# Side-chain substitutions in a minibinder modelled against YhbY

The surface covered by the binder consisted of one face of a helix, the end of a neighboring helix and the adjoining loops of YhbY, a ribosome assembly RNA-binding protein from Gammaproteobacteria. The binder was a helical protein of 75 residues. All structures and outcomes described here were computed, and none was measured.

Target sequence: MITSRQKKLLKARAHTLKPVVITGAAGITAAVIAEIDRALDHHELIKVRINAETGLQRTEWTQVVSAELHADTVQTVGHVVTLYREKPPEPARPRTASGKRSRYTGSSRSRTP

Starting binder sequence: PESLEEELLRLLERAAAVARRRGPEGSQYYELVAYLVRRWRRRVRSGAAASMSDESIRRRRAVIEQILRRLERAQ

The two are predicted to dock like this:
């Protein structure tokens, strides 16, 4: 979920973008959703052209995609929808920490005998 | 009592059935909704849906209800 301030900044960033996904005659398919998902993983902020018969259908499809992919709709201009999904922070640098990383092996795990 | 996840799955199954009966005009919605049925069925069976927030599930349900009303109206 993004704030109004974030949305304003994202709109400005999106101004120069071109759509990276364009729906075809079949509309929003599983393949299109997967393509949008990958694009959000890679770019975080993307444009998708949704060619629908009516504005209502485009809104419905946008809502399905946004909900399924946990993305925010930044704006809609004509047939083009701007979507945003922040990537999880990459573990930005390897820590040479001496501690355990998130493994708790060796504690009371007694399932297998 | 049924969970929110199970309610969403039942709604998706109903929407898929309606879209299937619609012929060509419903085919665009049917493919999408059938995909969602398969995905949500797996999430419910595996328990992965239980980790989702109630608000997220309600939002999804509201969108599918809107689509279902549209499919029923377009007849």
């Amino acid at each position: 979920m993004i704030t109004s301030r974030q949305k304003k900044l994202l709109k400005a960033r999106a101004h120069t973008l071109k759509p990276v996904v364009i729906t075809g005659a079949a509309g929003i398919t599983a393949a299109v959703i997967a393509e949008i998902d990958r694009a959000l993983d890679h770019h975080e902020l993307i444009k998708v052209r949704i060619n629908a018969e009516t504005g209502l259908q485009r809104t419905e499809w946008t809502q399905v995609v946004s909900a399924e992919l946990h993305a925010d709709t930044v704006q809609t201009v004509g047939h083009v929808v701007t979507l945003y999904r922040e990537k999880p922070p990459e573990p930005a640098r390897p820590r040479t920490a001496s501690g355990k990383r998130s493994r708790y092996t060796g504690s009371s795990r007694s399932r297998t005998p | 009592p049924e969970s929110l996840e199970e309610e969403l799955l039942r709604l998706l199954e109903r929407a898929a059935a309606v879209a299937r009966r619609r012929g060509p005009e419903g085919s665009q919605y049917y493919e999408l909704v059938a995909y969602l049925v398969r995905r949500w069925r797996r999430r419910v069976r595996s328990g992965a849906a239980a980790s989702m927030s109630d608000e997220s599930i309600r939002r999804r349900r509201a969108v599918i209800e809107q689509i279902l009303r549209r499919l029923e109206r377009a007849q």

In the starting model, the binder's second and third helices lay across a nonpolar patch formed by target Ile28, Ile33, Trp61, Val64 and Ala67, flanked by the acidic target residues Glu60 and Glu68. Each mutant was built from, and compared with, the best design up to that point, called the parent sequence. Residues belong to the binder unless assigned to the target.

## 1. Arg60Val

Arg60Val was predicted to improve affinity for the target. In the third helix, Arg60 had formed a salt bridge with target Glu68 and hydrogen bonds to target His70 and the backbone of target Ala67. Valine only grazed that alanine, but Met52 now packed against target Ala67 and Glu68, and Glu31 against target Thr29. The smaller side chain may have let the surfaces settle together, while Arg39 and Arg43 remained to pair with the glutamate. This mutant became the parent sequence.

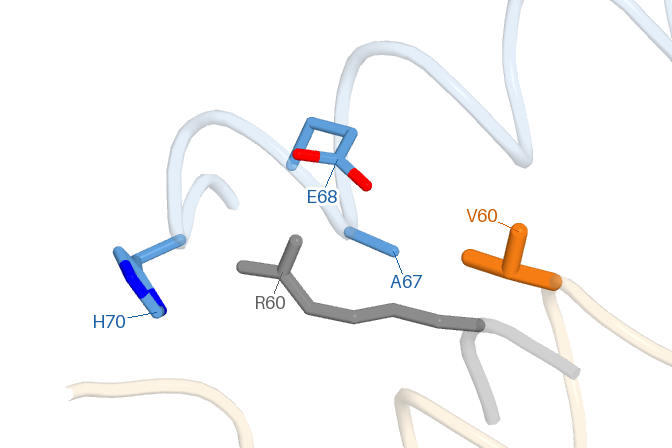
Arg60Val beside target Ala67, Glu68 and His70, with the old side chain gray, the new one orange and target residues blue. Here and below, any dashes link polar atoms that lie close in one sampled model; the discussion ignores those that don't recur across predictions.

## 2. Ser51Leu and Val63Met

With Ser51Leu and Val63Met, the binder was predicted to bind the target far less readily, and no reliable complex emerged. Ser51, in a loop, had only brushed target His70, whereas Val63 in the third helix had rested against target Glu60, Gln63 and Val64. The longer methionine may have crowded this close approach of helices, although the leucine could also have contributed. Both substitutions were discarded.

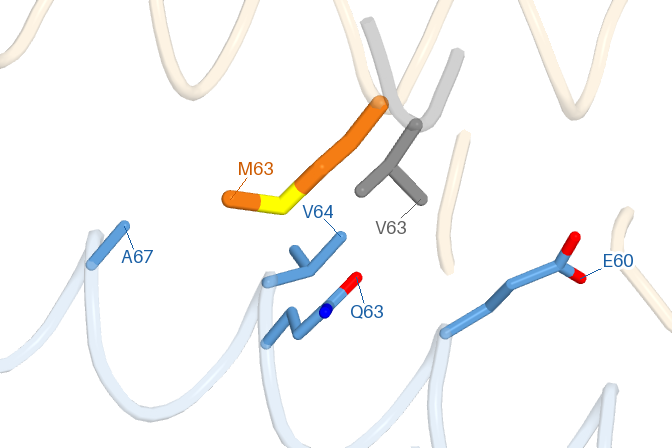
Val63Met with target Glu60, Gln63, Val64 and Ala67.

## 3. Tyr29His and Arg70Lys

The affinity of the Tyr29His/Arg70Lys mutant was estimated to be far below that of the parent sequence, and its placement was uncertain. Tyr29, in the second helix, had packed against target Gln57 and hydrogen-bonded to target Glu60, which also formed a salt bridge with Arg70 in the third helix. Histidine is shorter than tyrosine, and lysine offers fewer hydrogen-bonding geometries than arginine, so the hold on this glutamate may have loosened from both sides. Neither change was kept.

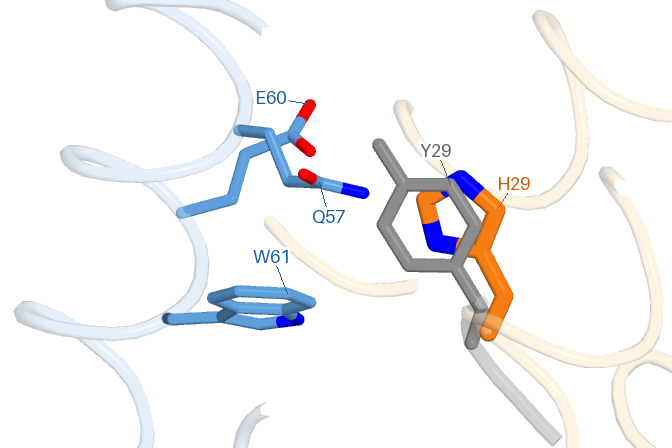
Tyr29His laid onto the earlier design's pose, with target Gln57, Glu60 and Trp61.

## 4. Gly26Glu, Val63Ala and Arg70His

Following Gly26Glu, Val63Ala and Arg70His, the target was expected to be bound better than by the parent sequence. Loop position 26 made no lasting contact with either side chain. Ala63 still packed against target Gln63 and Val64, while His70 replaced the salt bridge to target Glu60 with a hydrogen bond and packing.

Nearby, Gln28 exchanged a hydrogen bond to target Gln57 for one to the backbone of target Ala25 and packed against target Ala26, and Tyr29 gained packing on target Glu60. Contacts of Glu31 with target Thr29 and of Leu36 with target Val64 disappeared. Shorter side chains may have reseated the binder, but no single substitution could be credited. All three were carried forward.

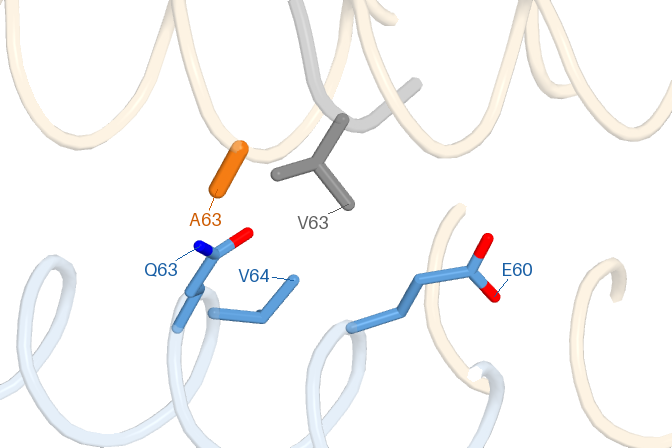
Val63Ala with target Glu60, Gln63 and Val64.

## 5. Leu32Tyr, Arg59Ile and Ile64Val

The Leu32Tyr/Arg59Ile/Ile64Val mutant probably bound far less strongly, according to a prediction that yielded no dependable arrangement. Leu32, in the second helix, had sat between target Ile28 and Val64, a nonpolar site that might poorly accommodate a large ring bearing a hydroxyl. In the third helix, Arg59 had packed against target Ala67 and hydrogen-bonded to target Ser66 and the backbone of target Ala71, bonds that an isoleucine side chain cannot make. Ile64 had only skimmed target Val64. The effects were inseparable, and the parent sequence was retained.

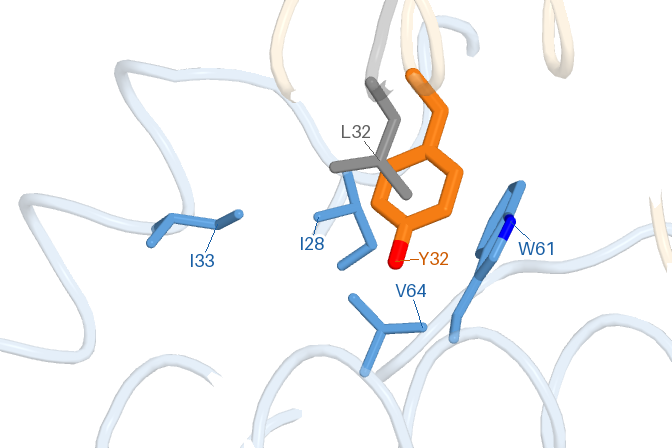
Leu32Tyr with target Ile28, Ile33, Trp61 and Val64.

## 6. Gln28Gly and Ser56Ala

For Gln28Gly with Ser56Ala, the computed change in binding was negligible. Glycine, early in the second helix, lost the hydrogen bond to the backbone of target Ala25 and most of the packing against target Ala26 and Trp61. Alanine, in the third helix, lost the serine's hydrogen bond to target His70. Such peripheral bonds may contribute little because water can replace them. The mutant was not adopted.

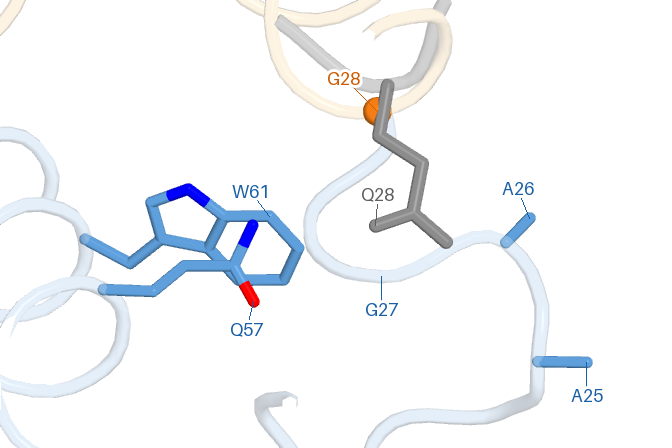
Gln28Gly with target Ala25, Ala26, Gly27, Gln57 and Trp61.

## 7. Gln28Gly

Gln28Gly alone was predicted to leave affinity about where it was. The backbone hydrogen bond again vanished, leaving faint contacts with target Ala26, Ile28 and Trp61. The glutamine thus appeared dispensable despite its well-defined contacts, and Ser56Ala had probably not been masking a loss. The parent sequence stood.

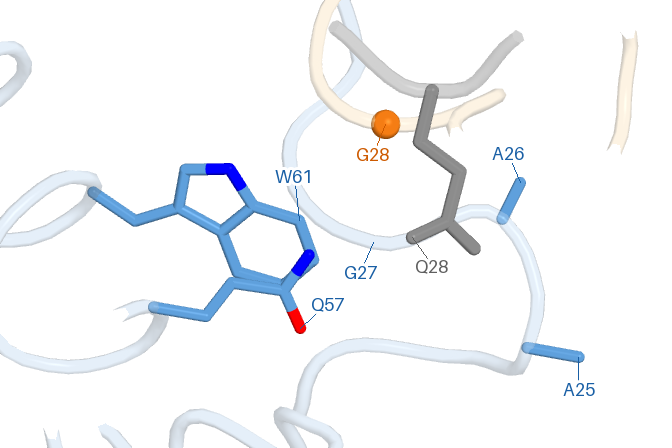
Gln28Gly alone, with target Ala25, Ala26, Gly27, Gln57 and Trp61.

## 8. Glu25Arg and Ile67Val

Carrying Glu25Arg and Ile67Val, the binder was expected to bind the target much as before. Loop position 25 stayed out of sustained contact. In the third helix, Ile67 had packed against target Glu60, whereas valine only lightly met that residue and target Val64. Ile64 gained packing on target Val64, perhaps compensating. A smaller nonpolar residue therefore seemed tolerable in this combination, which was not carried forward.

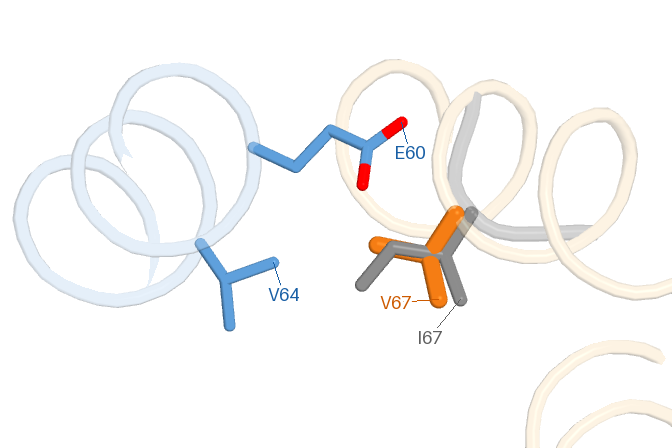
Ile67Val with target Glu60 and Val64.

## 9. Leu32Thr and Arg59Thr

The affinity of the Leu32Thr/Arg59Thr mutant was estimated to be far lower than that of the parent sequence, with no trustworthy binding position. Threonine is short, polar and poorly suited to helices. It could probably neither fill the leucine's place between target Ile28 and Val64 nor match the arginine's reach to target Ser66 and Ala71. Since these positions had again changed together, either could have been responsible. Both substitutions were dropped.

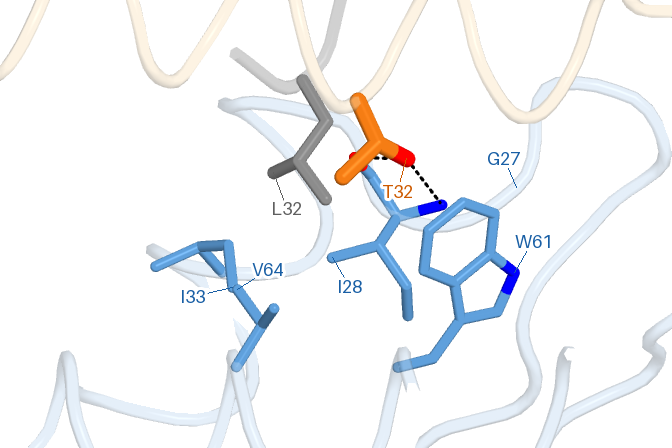
Leu32Thr with target Gly27, Ile28, Ile33, Trp61 and Val64.

## 10. Arg43Asn

After Arg43Asn, the target was expected to be bound worse than by the parent sequence. Arg43, late in the second helix, had formed a salt bridge with target Glu68, and the short, neutral asparagine made no persistent contact. The hydrogen bond from binder His70 to target Glu60 also disappeared, although Met52 gained packing on target His70. This single change suggested that the salt bridge helped to hold the binder in place, and the arginine was retained.

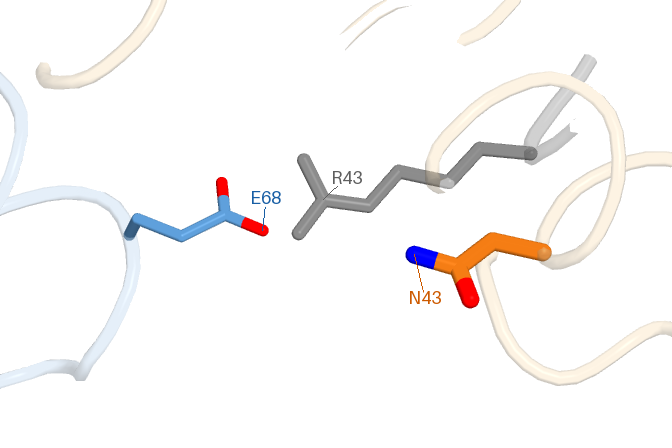
Arg43Asn with target Glu68.

## 11. Glu25Arg

The Glu25Arg mutant probably bound less strongly, by prediction. Neither side chain engaged the target consistently, although Tyr29 lost its packing against target Glu60. The charge reversal may have acted indirectly through the loop, but the contacts offered no clear explanation, nor showed why it had been neutral alongside Ile67Val. It was not kept.

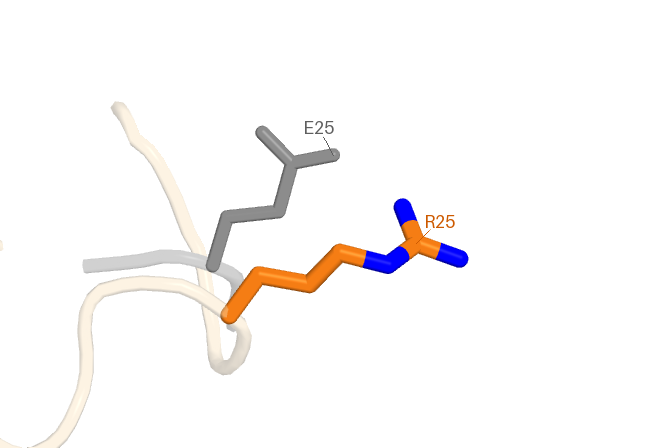
Glu25Arg, with no target residue close enough to be drawn.

## 12. Arg43Lys, Met52Arg and Ile67Glu

For Arg43Lys, Met52Arg and Ile67Glu together, the computed change in binding was a large decrease, and the complex could not be modelled with confidence. Lysine preserved the charge that had paired with target Glu68, and loop residue Met52 had made only glancing contact with target His70. Ile67Glu, however, put an acid where isoleucine had packed against target Glu60. Repulsion was a plausible cause, though it was not isolated. The parent sequence was unchanged.

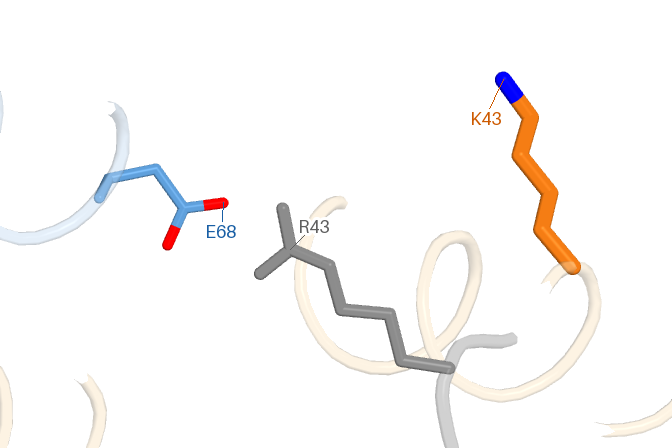
Arg43Lys laid onto the earlier design's pose, with target Glu68.

## 13. Tyr29Trp, Tyr35Val and Gln66Asn

Tyr29Trp, Tyr35Val and Gln66Asn were together predicted to weaken affinity. Tryptophan kept the packing against target Gln57 and Glu60 and added target Trp61, but lacked the tyrosine's hydrogen bond to the glutamate. Val35, in the second helix, still met target Ala30 and Ile33 and added target Thr29. In the third helix, Asn66 largely lost the glutamine's packing on target Glu60, and binder His70 lost its hydrogen bond to the same residue. The added packing apparently did not offset the poorer grip on this glutamate, and the mutant was set aside.

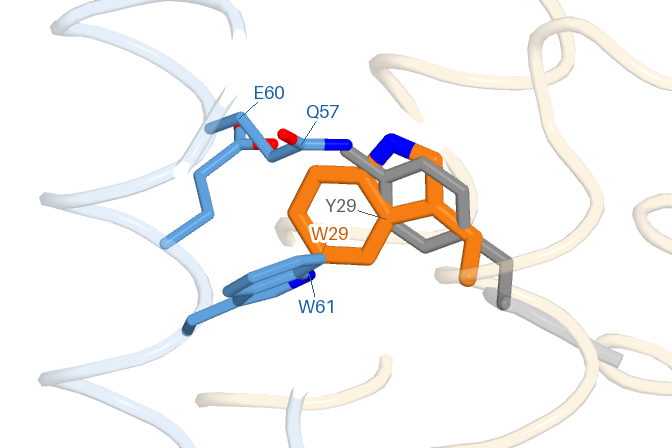
Tyr29Trp with target Gln57, Glu60 and Trp61.

## 14. Ile67Gln

With Ile67Gln alone, the binder was predicted to bind far less readily, and no credible complex was obtained. Glutamine is uncharged, so like-charge repulsion from target Glu60 could not account for the result. Together with the outcomes for valine and glutamate, it suggested that position 67 needed a nonpolar side chain, perhaps to lie against the methylene groups of target Glu60. Isoleucine was kept.

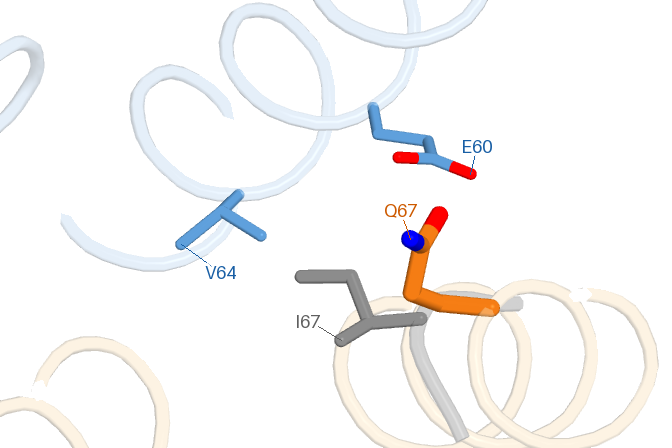
Ile67Gln laid onto the earlier design's pose, with target Glu60 and Val64.

## 15. Glu31Arg and Ser51Arg

The affinity of the Glu31Arg/Ser51Arg mutant was estimated to exceed that of the parent sequence. Neither position 31 in the second helix nor loop position 51 held a stable target contact before or afterwards, although binder His70 gained packing against target Leu56. Added positive charge might have suited the acidic site, but the contacts did not establish a cause, and Glu25Arg had shown that such charge was not helpful everywhere. This mutant became the parent sequence.

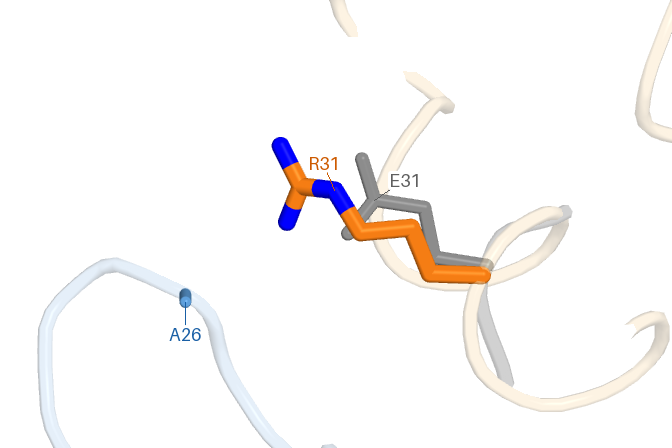
Glu31Arg with target Ala26.

## 16. Glu25Arg and Glu55Arg

Following Glu25Arg and Glu55Arg, the target was expected to be bound about as well as by the parent sequence. Arg25 again found no regular partner, and Arg55, in the third helix, only brushed target Met1. Further positive charge at these outlying positions brought no evident benefit and was not retained.

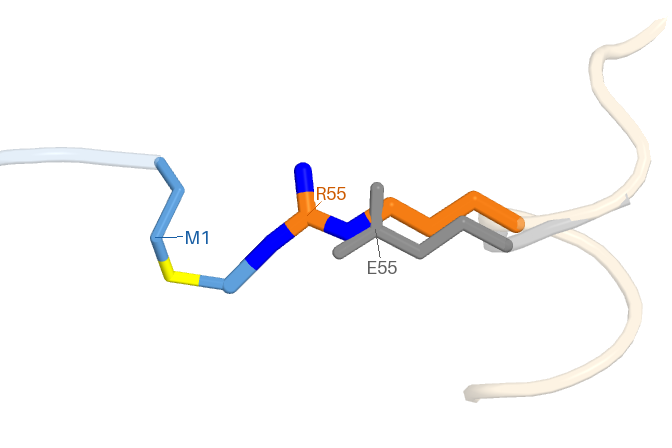
Glu55Arg with target Met1.

## 17. Tyr29Thr, Val33Phe and Val44Ile

The Tyr29Thr/Val33Phe/Val44Ile mutant probably bound less strongly, as modelled. Tyr29 had packed against and hydrogen-bonded to both target Gln57 and Glu60, whereas threonine made only marginal contact with target Gln57 and Trp61. Positions 33 and 44, also in the second helix, remained without lasting target contacts. Arg31 gained a hydrogen bond to the backbone of target Ala26 and Ile64 packed against target Val64, but Leu32 lost target Ile28. Loss of the tyrosine was the likeliest cause, though not separately tested, and the mutant was discarded.

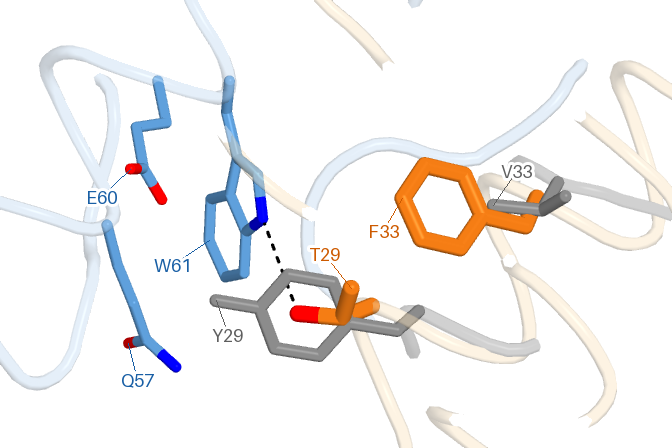
Tyr29Thr and Val33Phe with target Gln57, Glu60 and Trp61.

## The resulting design and the preferences of the target

The best design was mutant 15, which combined Gly26Glu, Glu31Arg, Ser51Arg, Arg60Val, Val63Ala and Arg70His. It was predicted to bind far better than the starting design, through a confidently modelled interface.

Final binder sequence: PESLEEELLRLLERAAAVARRRGPEESQYYRLVAYLVRRWRRRVRSGAAARMSDESIRRVRAAIEQILRHLERAQ

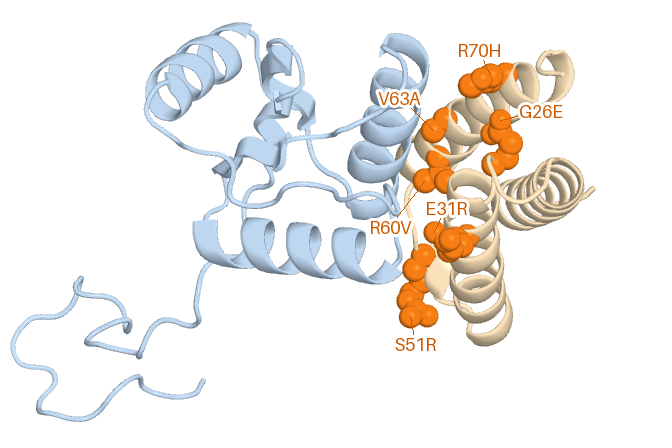
The whole final complex, with the target pale blue, the binder pale orange and the side chains that differ from the start as orange spheres.

The predictions favored a nonpolar center, with Leu32 between target Ile28 and Val64, Ile67 against target Glu60, and compact residues at positions 60 and 63 facing target Ala67 and Val64. Around it, they favored partners for both target glutamates. Tyr29 and His70 hydrogen-bonded to target Glu60, while target Glu68 formed salt bridges with Arg39 and Arg43, accepted a hydrogen bond from Trp40 and packed against Leu36. At the margins, Tyr35 covered target Ala30 and Ile33, and Arg59 reached the backbone of target Ala71, whereas Gln28 appeared optional.

Single substitutions argued most directly against a polar residue at position 67, a short neutral one at 43 and, less consistently, arginine at 25. On the weaker evidence of combined changes, the predictions also disfavored replacing Tyr29, altering Leu32 and Arg59 together, or lengthening the side chain at 63.